Designing a minibinder against a PIN domain-containing protein

The target is a PIN domain-containing protein from unclassified Bacteroidota.

Target sequence: MKLLLDTQAFIWFSENDKSLSQKIKNEIEDTDNLIMVSIASLWEMTIKMGLGKLKLSCDIEKMIEKLYQNGFELLTILPDHLIKLSTLNLFHRNPFDRIIISQGLYENIRIISSDPIFDEYGVRRVWY

Starting binder sequence: SKEKIKLFARAFIKIVAEAYEDELTEEELEKLVKKMENLSEEDVKNNLLFGLKATEIYKESKQ

The predicted pose of the binder on its target:
Amino acid sequence: MKLLLDTQAFIWFSENDKSLSQKIKNEIEDTDNLIMVSIASLWEMTIKMGLGKLKLSCDIEKMIEKLYQNGFELLTILPDHLIKLSTLNLFHRNPFDRIIISQGLYENIRIISSDPIFDEYGVRRVWY
Amino acid sequence: SKEKIKLFARAFIKIVAEAYEDELTEEELEKLVKKMENLSEEDVKNNLLFGLKATEIYKESKQ
């Protein structure tokens, strides 16, 4: 099954944070699942670290290494994702979340996210 | 194509502006897009570097 992590889920997994339930962690580690992380997440992390709004145990280069070491796929932003983004209602102000949502809607991919605002956009959110 | 690069540049600069809680006029947006017009389709394919470039161009405009 294809599963797209939102930014926070990627961070929690990469830092072995207990905010991810063992059941979610098992889904991410299941080799039958293709786990994806959006370019939007790496971009968001870079901006927030530069602003002092996000503190990680390692830098962005190390986070990218962890992405590949875990066998995750990096999901690039395509023109159709941007077109989908332009049609979304503005239920919240995080533009990177809206990019991830547009990718999940366009690609028909489930999104692992703790944020129930994702449900307002009609994505198939996974959170236990 | 040049149209594809402009599509991505417009979208990415608007995203950066929103992340900094800013809203650009069309004139401001076009000025920043123009600074990205010489990037290649390979730069667009490398989304992260393209996004970081858009971020840098936006931040420089606010100095």

All structures and binding outcomes here are computed predictions, not measurements.

1. What happens when the starting binder takes the replacements Leu39 to Phe, in a loop, and Gly51 to Ala, in helix 4? Prediction: binding is improved, and this mutant becomes the reference. Ala51 keeps a backbone hydrogen bond to the target's Trp43 and adds a methyl group against it, while residue 39 makes no lasting contact either way. Alanine, which also suits helices, is the likelier contributor, though it is not tested alone.

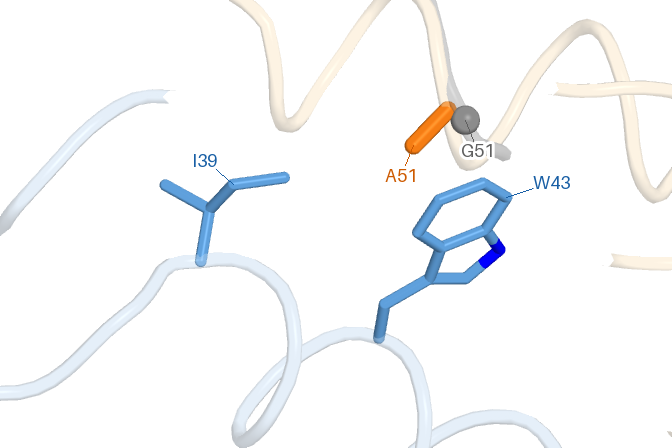
Gly51 to Ala near target Ile39 and Trp43, with the old side chain gray, the new one orange and target residues blue. These views use one predicted model apiece and draw its polar contacts as dashes; only those that persist from model to model count as bonds in the text.

2. What follows from Phe8 to Leu, in helix 1, with Ala51 to Gly? Prediction: affinity falls sharply. Phe8 lies against the target's Leu78, Pro79 and Leu82, whereas leucine only grazes the last two. Glycine gives up the methyl contact with target Trp43. Both losses of nonpolar surface may matter.

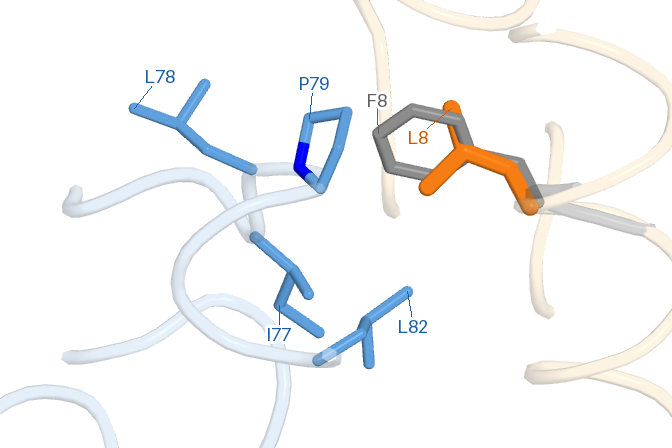
Phe8 to Leu beside target Ile77, Leu78, Pro79 and Leu82.

3. How does helix 1 respond to Val16 to Ile, Glu18 to Pro and Ala19 to Val? Prediction: binding is greatly reduced. Positions 16 and 19 still meet the target's Trp43 and Phe96, respectively, but position 18 loses its contact with target Pro95 and its salt bridge to Arg98. Proline disrupts helical hydrogen bonding, making it the main suspect among the three.

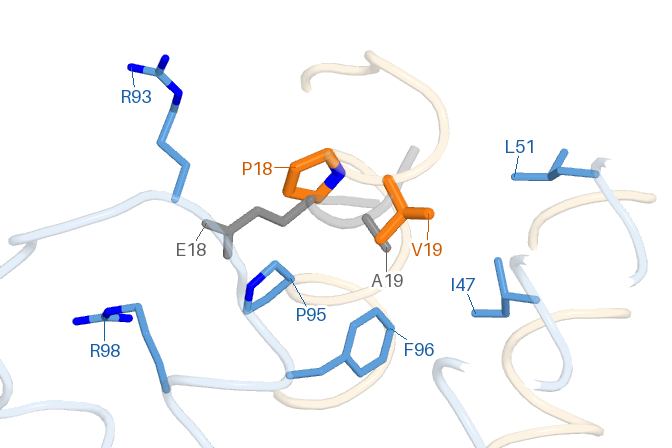
Glu18 to Pro and Ala19 to Val near target Pro95, Phe96 and Arg98.

4. What does Ala51 to Lys do alone? Prediction: affinity drops steeply. The mutant cannot be placed reliably on the target, so its contacts are unknown. A long, charged side chain probably cannot fit where alanine sits against the target's Trp43.

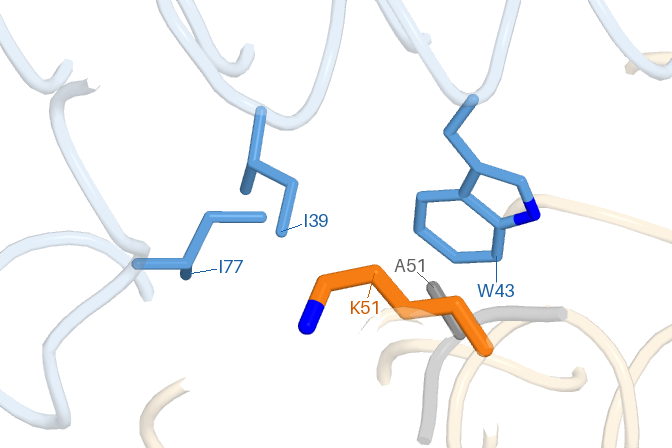
Ala51 to Lys with target Ile39, Trp43 and Ile77.

5. What about Phe8 to Trp, Ala11 to Leu and Ile15 to Thr, all in helix 1? Prediction: binding is reduced. Trp8 adds a contact with the target's Ile77, and Leu11 stays against Leu82. Thr15 keeps target Trp43 and Phe96 but trades Ile99 for Pro95. A polar hydroxyl in this hydrophobic patch may be costly, as may crowding by the two larger residues.

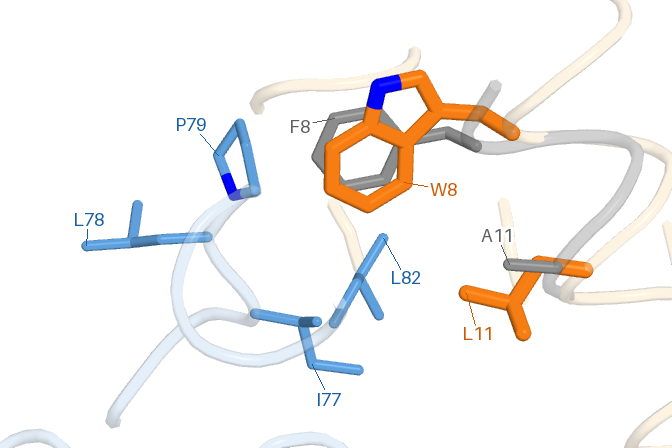
Phe8 to Trp and Ala11 to Leu beside target Ile77, Leu78, Pro79 and Leu82.

6. How does a mutant with Glu18 to Gln and, in helix 4, Leu52 to Ile compare? Prediction: binding is essentially unchanged, and the reference stays. Neutral Gln18 still touches the target's Pro95 but has no salt bridge to Arg98, and Ile52 loses leucine's contact with target Thr46. Neither lost interaction appears essential.

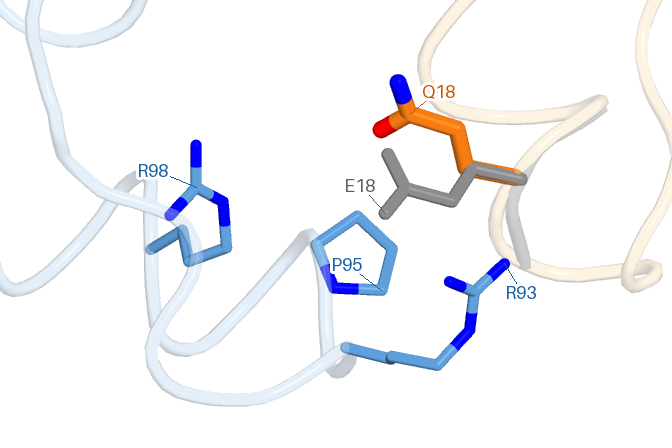
Glu18 to Gln near target Arg93, Pro95 and Arg98.

7. What comes of Glu41 to Asp and Asp43 to Glu, in the binder's helix 3, plus Ala51 to Gly? Prediction: affinity falls. The acidic residues keep their charge and stay off the target. Gly51 again loses the methyl contact with target Trp43, which is the likeliest cause even though the binder's Leu48 now touches that ring.

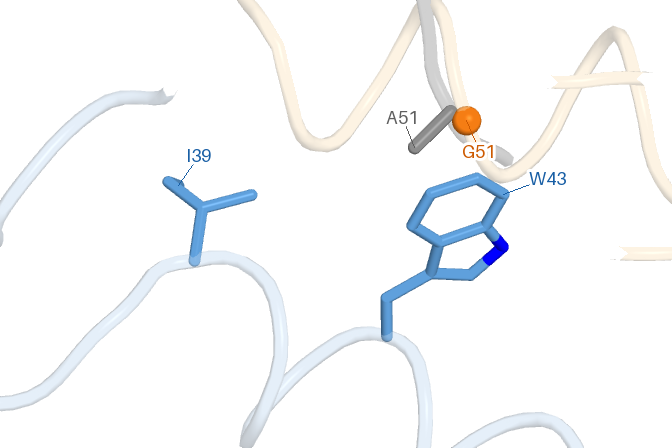
Ala51 to Gly near target Ile39 and Trp43.

8. What if helix 4 carries Asn47 to Gln and Leu52 to Lys? Prediction: this mutant has reduced binding. The longer Gln47 keeps the hydrogen bond to the backbone of target Ile77 but loses Ile39 and Thr76, while Lys52 leaves target Thr46. The binder's Ala51 also loses its hydrogen bond and Thr55 its contact with target Ile47, suggesting that the helix sits less snugly.

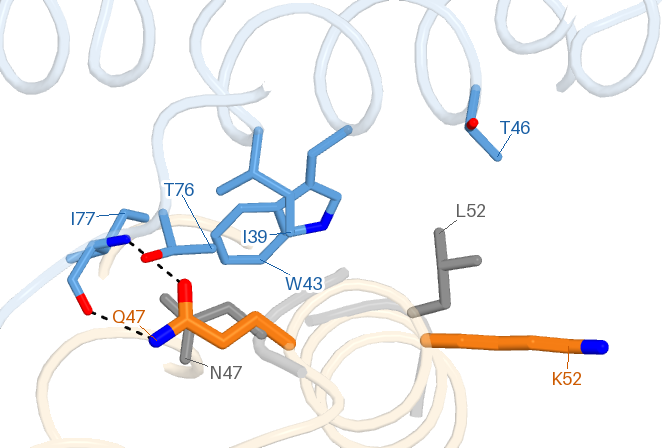
Asn47 to Gln and Leu52 to Lys near target Ile39, Thr46, Thr76 and Ile77.

9. What is the effect of Phe8 to Leu, Glu18 to Ala and, in helix 3, Lys45 to His? Prediction: affinity falls a long way. Leu8 keeps only the target's Pro79, Ala18 keeps Pro95 without the salt bridge, and His45 loses a faint contact with Thr76. Both mutants with Leu8 fare badly, which points to the missing ring, although neither isolates it.

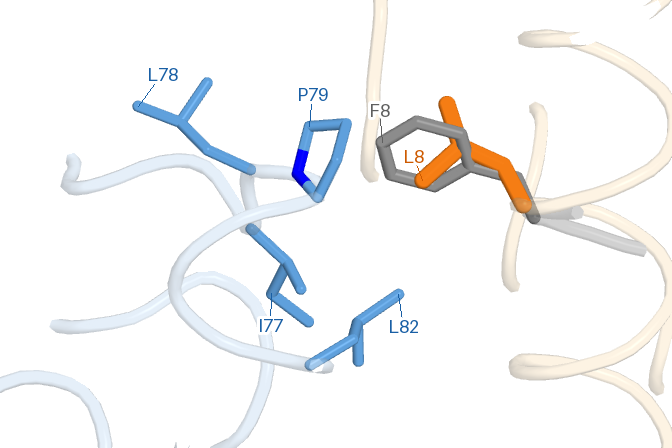
Phe8 to Leu beside target Ile77, Leu78, Pro79 and Leu82.

10. How does Ile15 to Gln fare by itself? Prediction: binding is sharply reduced. Isoleucine nestles among the target's Trp43, Phe96 and Ile99. Glutamine trades Phe96 for Pro95, and the binder's Glu18 loses its salt bridge. Burying a polar amide among these hydrophobic groups is probably unfavorable, in line with the mutant carrying Thr15.

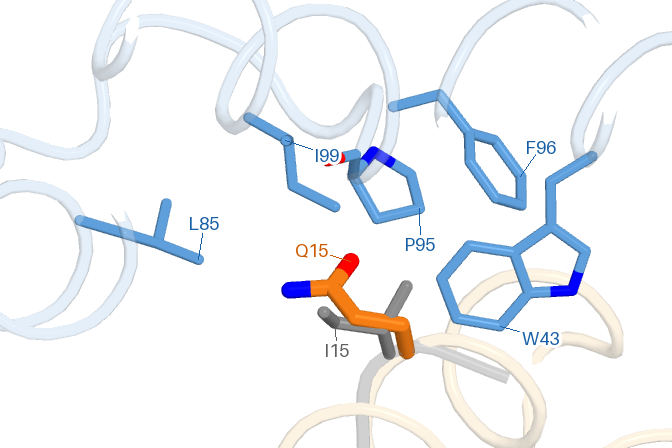
Ile15 to Gln among target Trp43, Pro95, Phe96 and Ile99.

11. What does Glu18 to Phe bring? Prediction: affinity falls. The ring touches the target's Pro95 and Arg93 but cannot form the salt bridge to Arg98. Since the Gln18 mutant tolerates that loss, a bulky hydrophobic group may simply be ill suited beside these arginines.

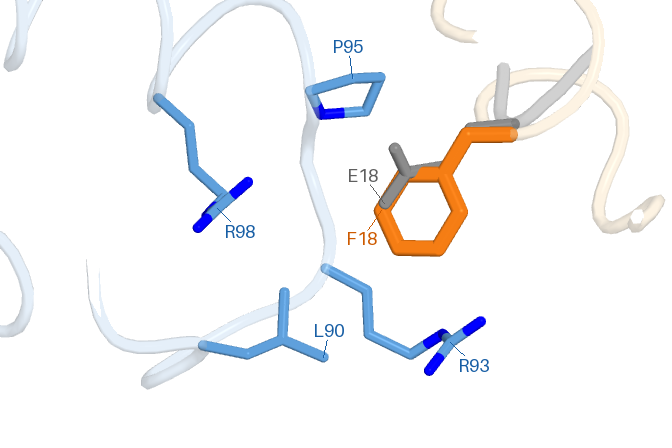
Glu18 to Phe near target Arg93, Pro95 and Arg98.

12. What happens with Phe12 to Leu, in helix 1? Prediction: binding is greatly reduced. Phenylalanine spans the target's Trp43 and Ile77, while leucine reaches only Trp43. The binder's Phe8 and Ala11 also lose target Leu78 and Leu82, respectively, so leucine's short, branched shape may unsettle the neighboring fit.

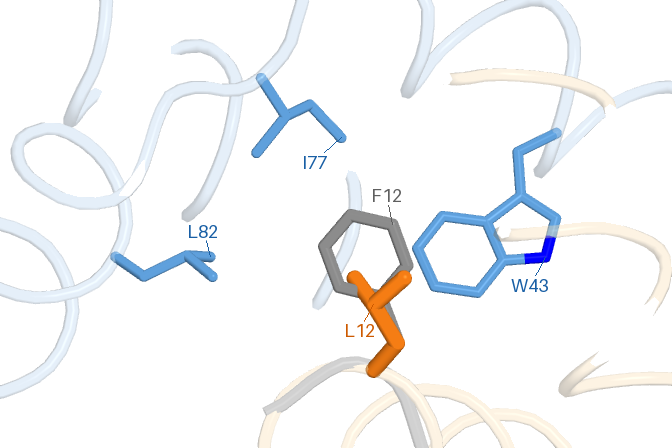
Phe12 to Leu near target Trp43, Ile77 and Leu82.

13. What about Phe12 to Met, Asp43 to Glu and Ala51 to Gly together? Prediction: affinity drops sharply. Met12 keeps the target's Trp43 but not Ile77, Gly51 loses its methyl contact, and the binder's residue 43 stays clear of the interface. Two neighbors of the target's tryptophan change at once, so their effects cannot be separated.

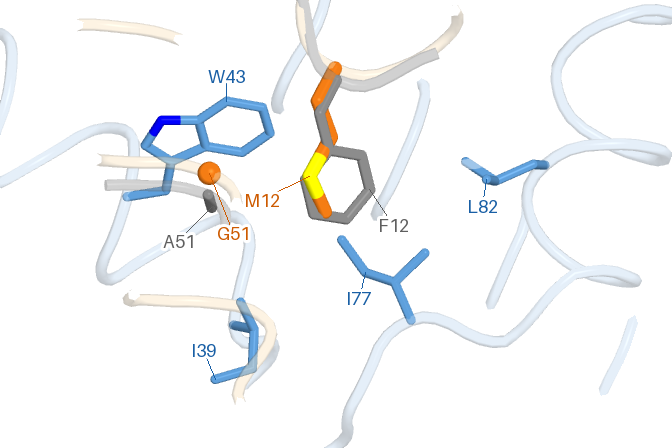
Phe12 to Met and Ala51 to Gly near target Ile39, Trp43, Ile77 and Leu82.

14. How do Tyr20 to Phe, in helix 1, and Ala51 to Leu affect the complex? Prediction: binding is much reduced. Phe20 preserves tyrosine's contacts with the target's Ile47 and Leu51. The binder's new Leu51 reaches target Ile39 as well as Trp43 but loses the backbone hydrogen bond, and its Leu48 leaves target Leu42. As with lysine, position 51 seems short of room.

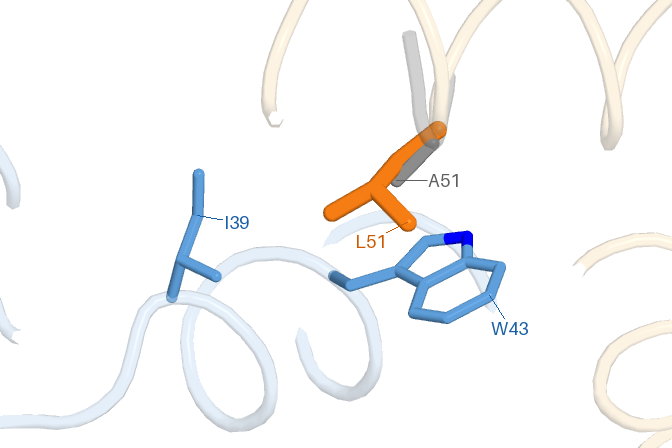
Ala51 to Leu near target Ile39 and Trp43.

15. What does Phe12 to Tyr do? Prediction: binding is about the same, so the reference is kept. The ring still spans the target's Trp43 and Ile77, and the added hydroxyl seems tolerated. The binder's Ala51 loses its backbone hydrogen bond at no evident cost.

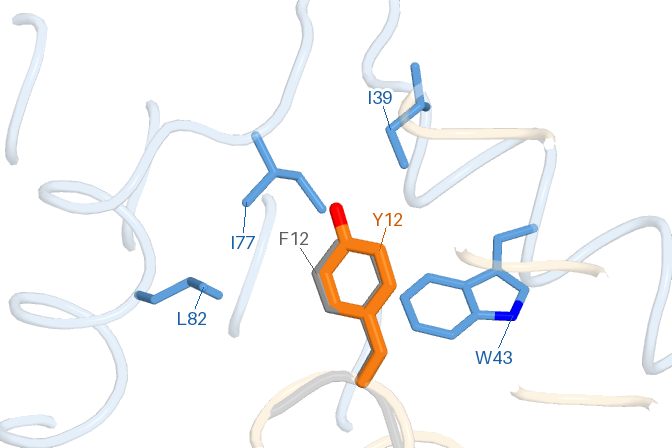
Phe12 to Tyr near target Trp43, Ile77 and Leu82.

16. What follows from Leu7 to Phe, in helix 1? Prediction: affinity rises, making this mutant the reference. Leucine has no lasting hold on the target, but the larger ring rests against Pro79 and Leu82, and the binder's Phe12 now reaches Leu82 too. This added hydrophobic contact apparently outweighs losing the Glu18 salt bridge and Asn47's contact with target Ile39.

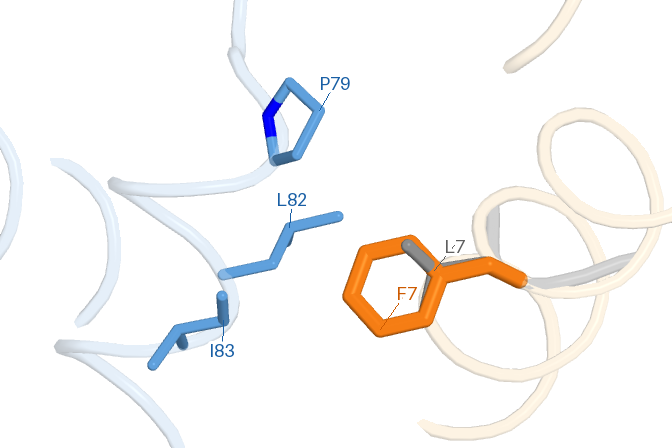
Leu7 to Phe beside target Pro79, Leu82 and Ile83.

17. What comes of Lys4 to Leu and Val16 to Ala, in helix 1, with Leu49 to Tyr, in helix 4? Prediction: binding is improved, and all three carry into a new reference. Leu4 newly brushes the target's Pro79, Ala16 touches Trp43 more lightly than valine, and residue 49 stays off the target. The binder's Asn47 gains target Ile39 and Thr76, and Leu48 gains Trp43, while Ala51 loses its hydrogen bond. Helix 4 may settle better, but the contacts single out no replacement.

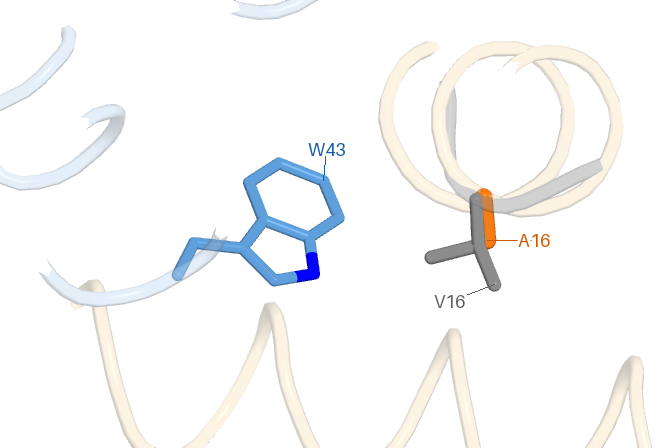
Val16 to Ala beside target Trp43.

18. How does Phe12 to Met fare alone in this reference? Prediction: binding is effectively unchanged, and Phe12 stays. Methionine keeps the target's Trp43 but loses Ile77 and Leu82, so the contacts do not explain the tolerance. Its flexible chain may adapt better than leucine's, or the retained replacements may compensate.

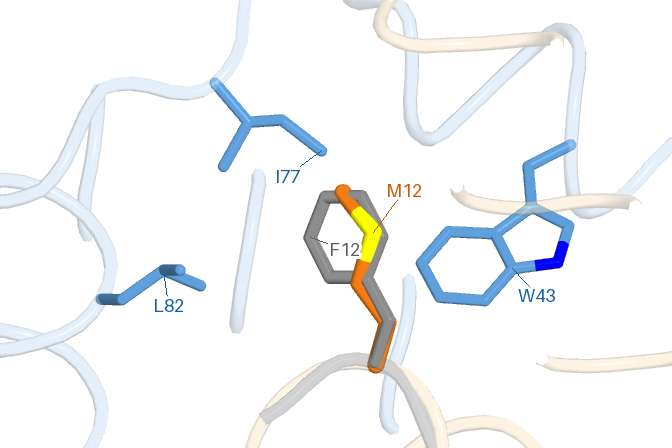
Phe12 to Met near target Trp43, Ile77 and Leu82.

The best design overall is mutant 17, with predicted binding greatly improved over the start. It carries Lys4 to Leu, Leu7 to Phe, Val16 to Ala, Leu39 to Phe, Leu49 to Tyr and Gly51 to Ala.

Final binder sequence: SKELIKFFARAFIKIAAEAYEDELTEEELEKLVKKMENFSEEDVKNNLYFALKATEIYKESKQ

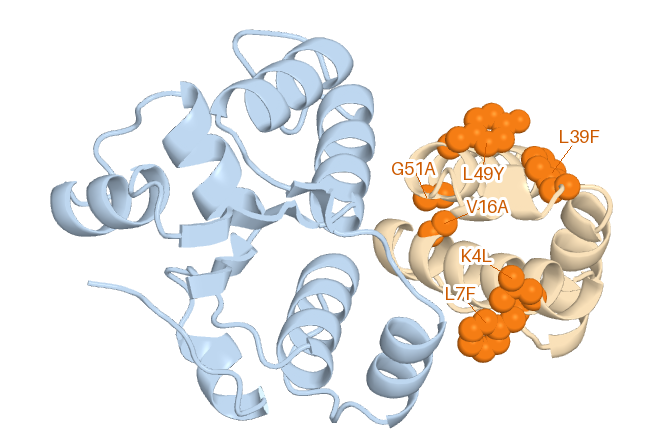
The final complex, with the target pale blue, the binder pale orange and side chains that differ from the start as orange spheres.

The predictions favor a binder whose helices 1 and 4 surround the target's Trp43 and cover the hydrophobic stretch from Ile77 to Leu82. On the binder, they favor phenylalanine at 7 and 8, hydrophobic isoleucine at 15 and small alanine at 51. Position 12 suits phenylalanine or tyrosine, and tolerates methionine in the final design. Asn47 and Thr55 supply hydrogen bonds to the target's Ile77 backbone and Trp43, while Tyr20 and Leu48 add nonpolar contact, though none of these four is tested alone. The Glu18 salt bridge appears dispensable.

The predictions disfavor leucine at 12, glutamine at 15, phenylalanine at 18 and lysine at 51. Mutants with several replacements also argue, less directly, against leucine at 8, threonine at 15, proline at 18, and glycine or leucine at 51.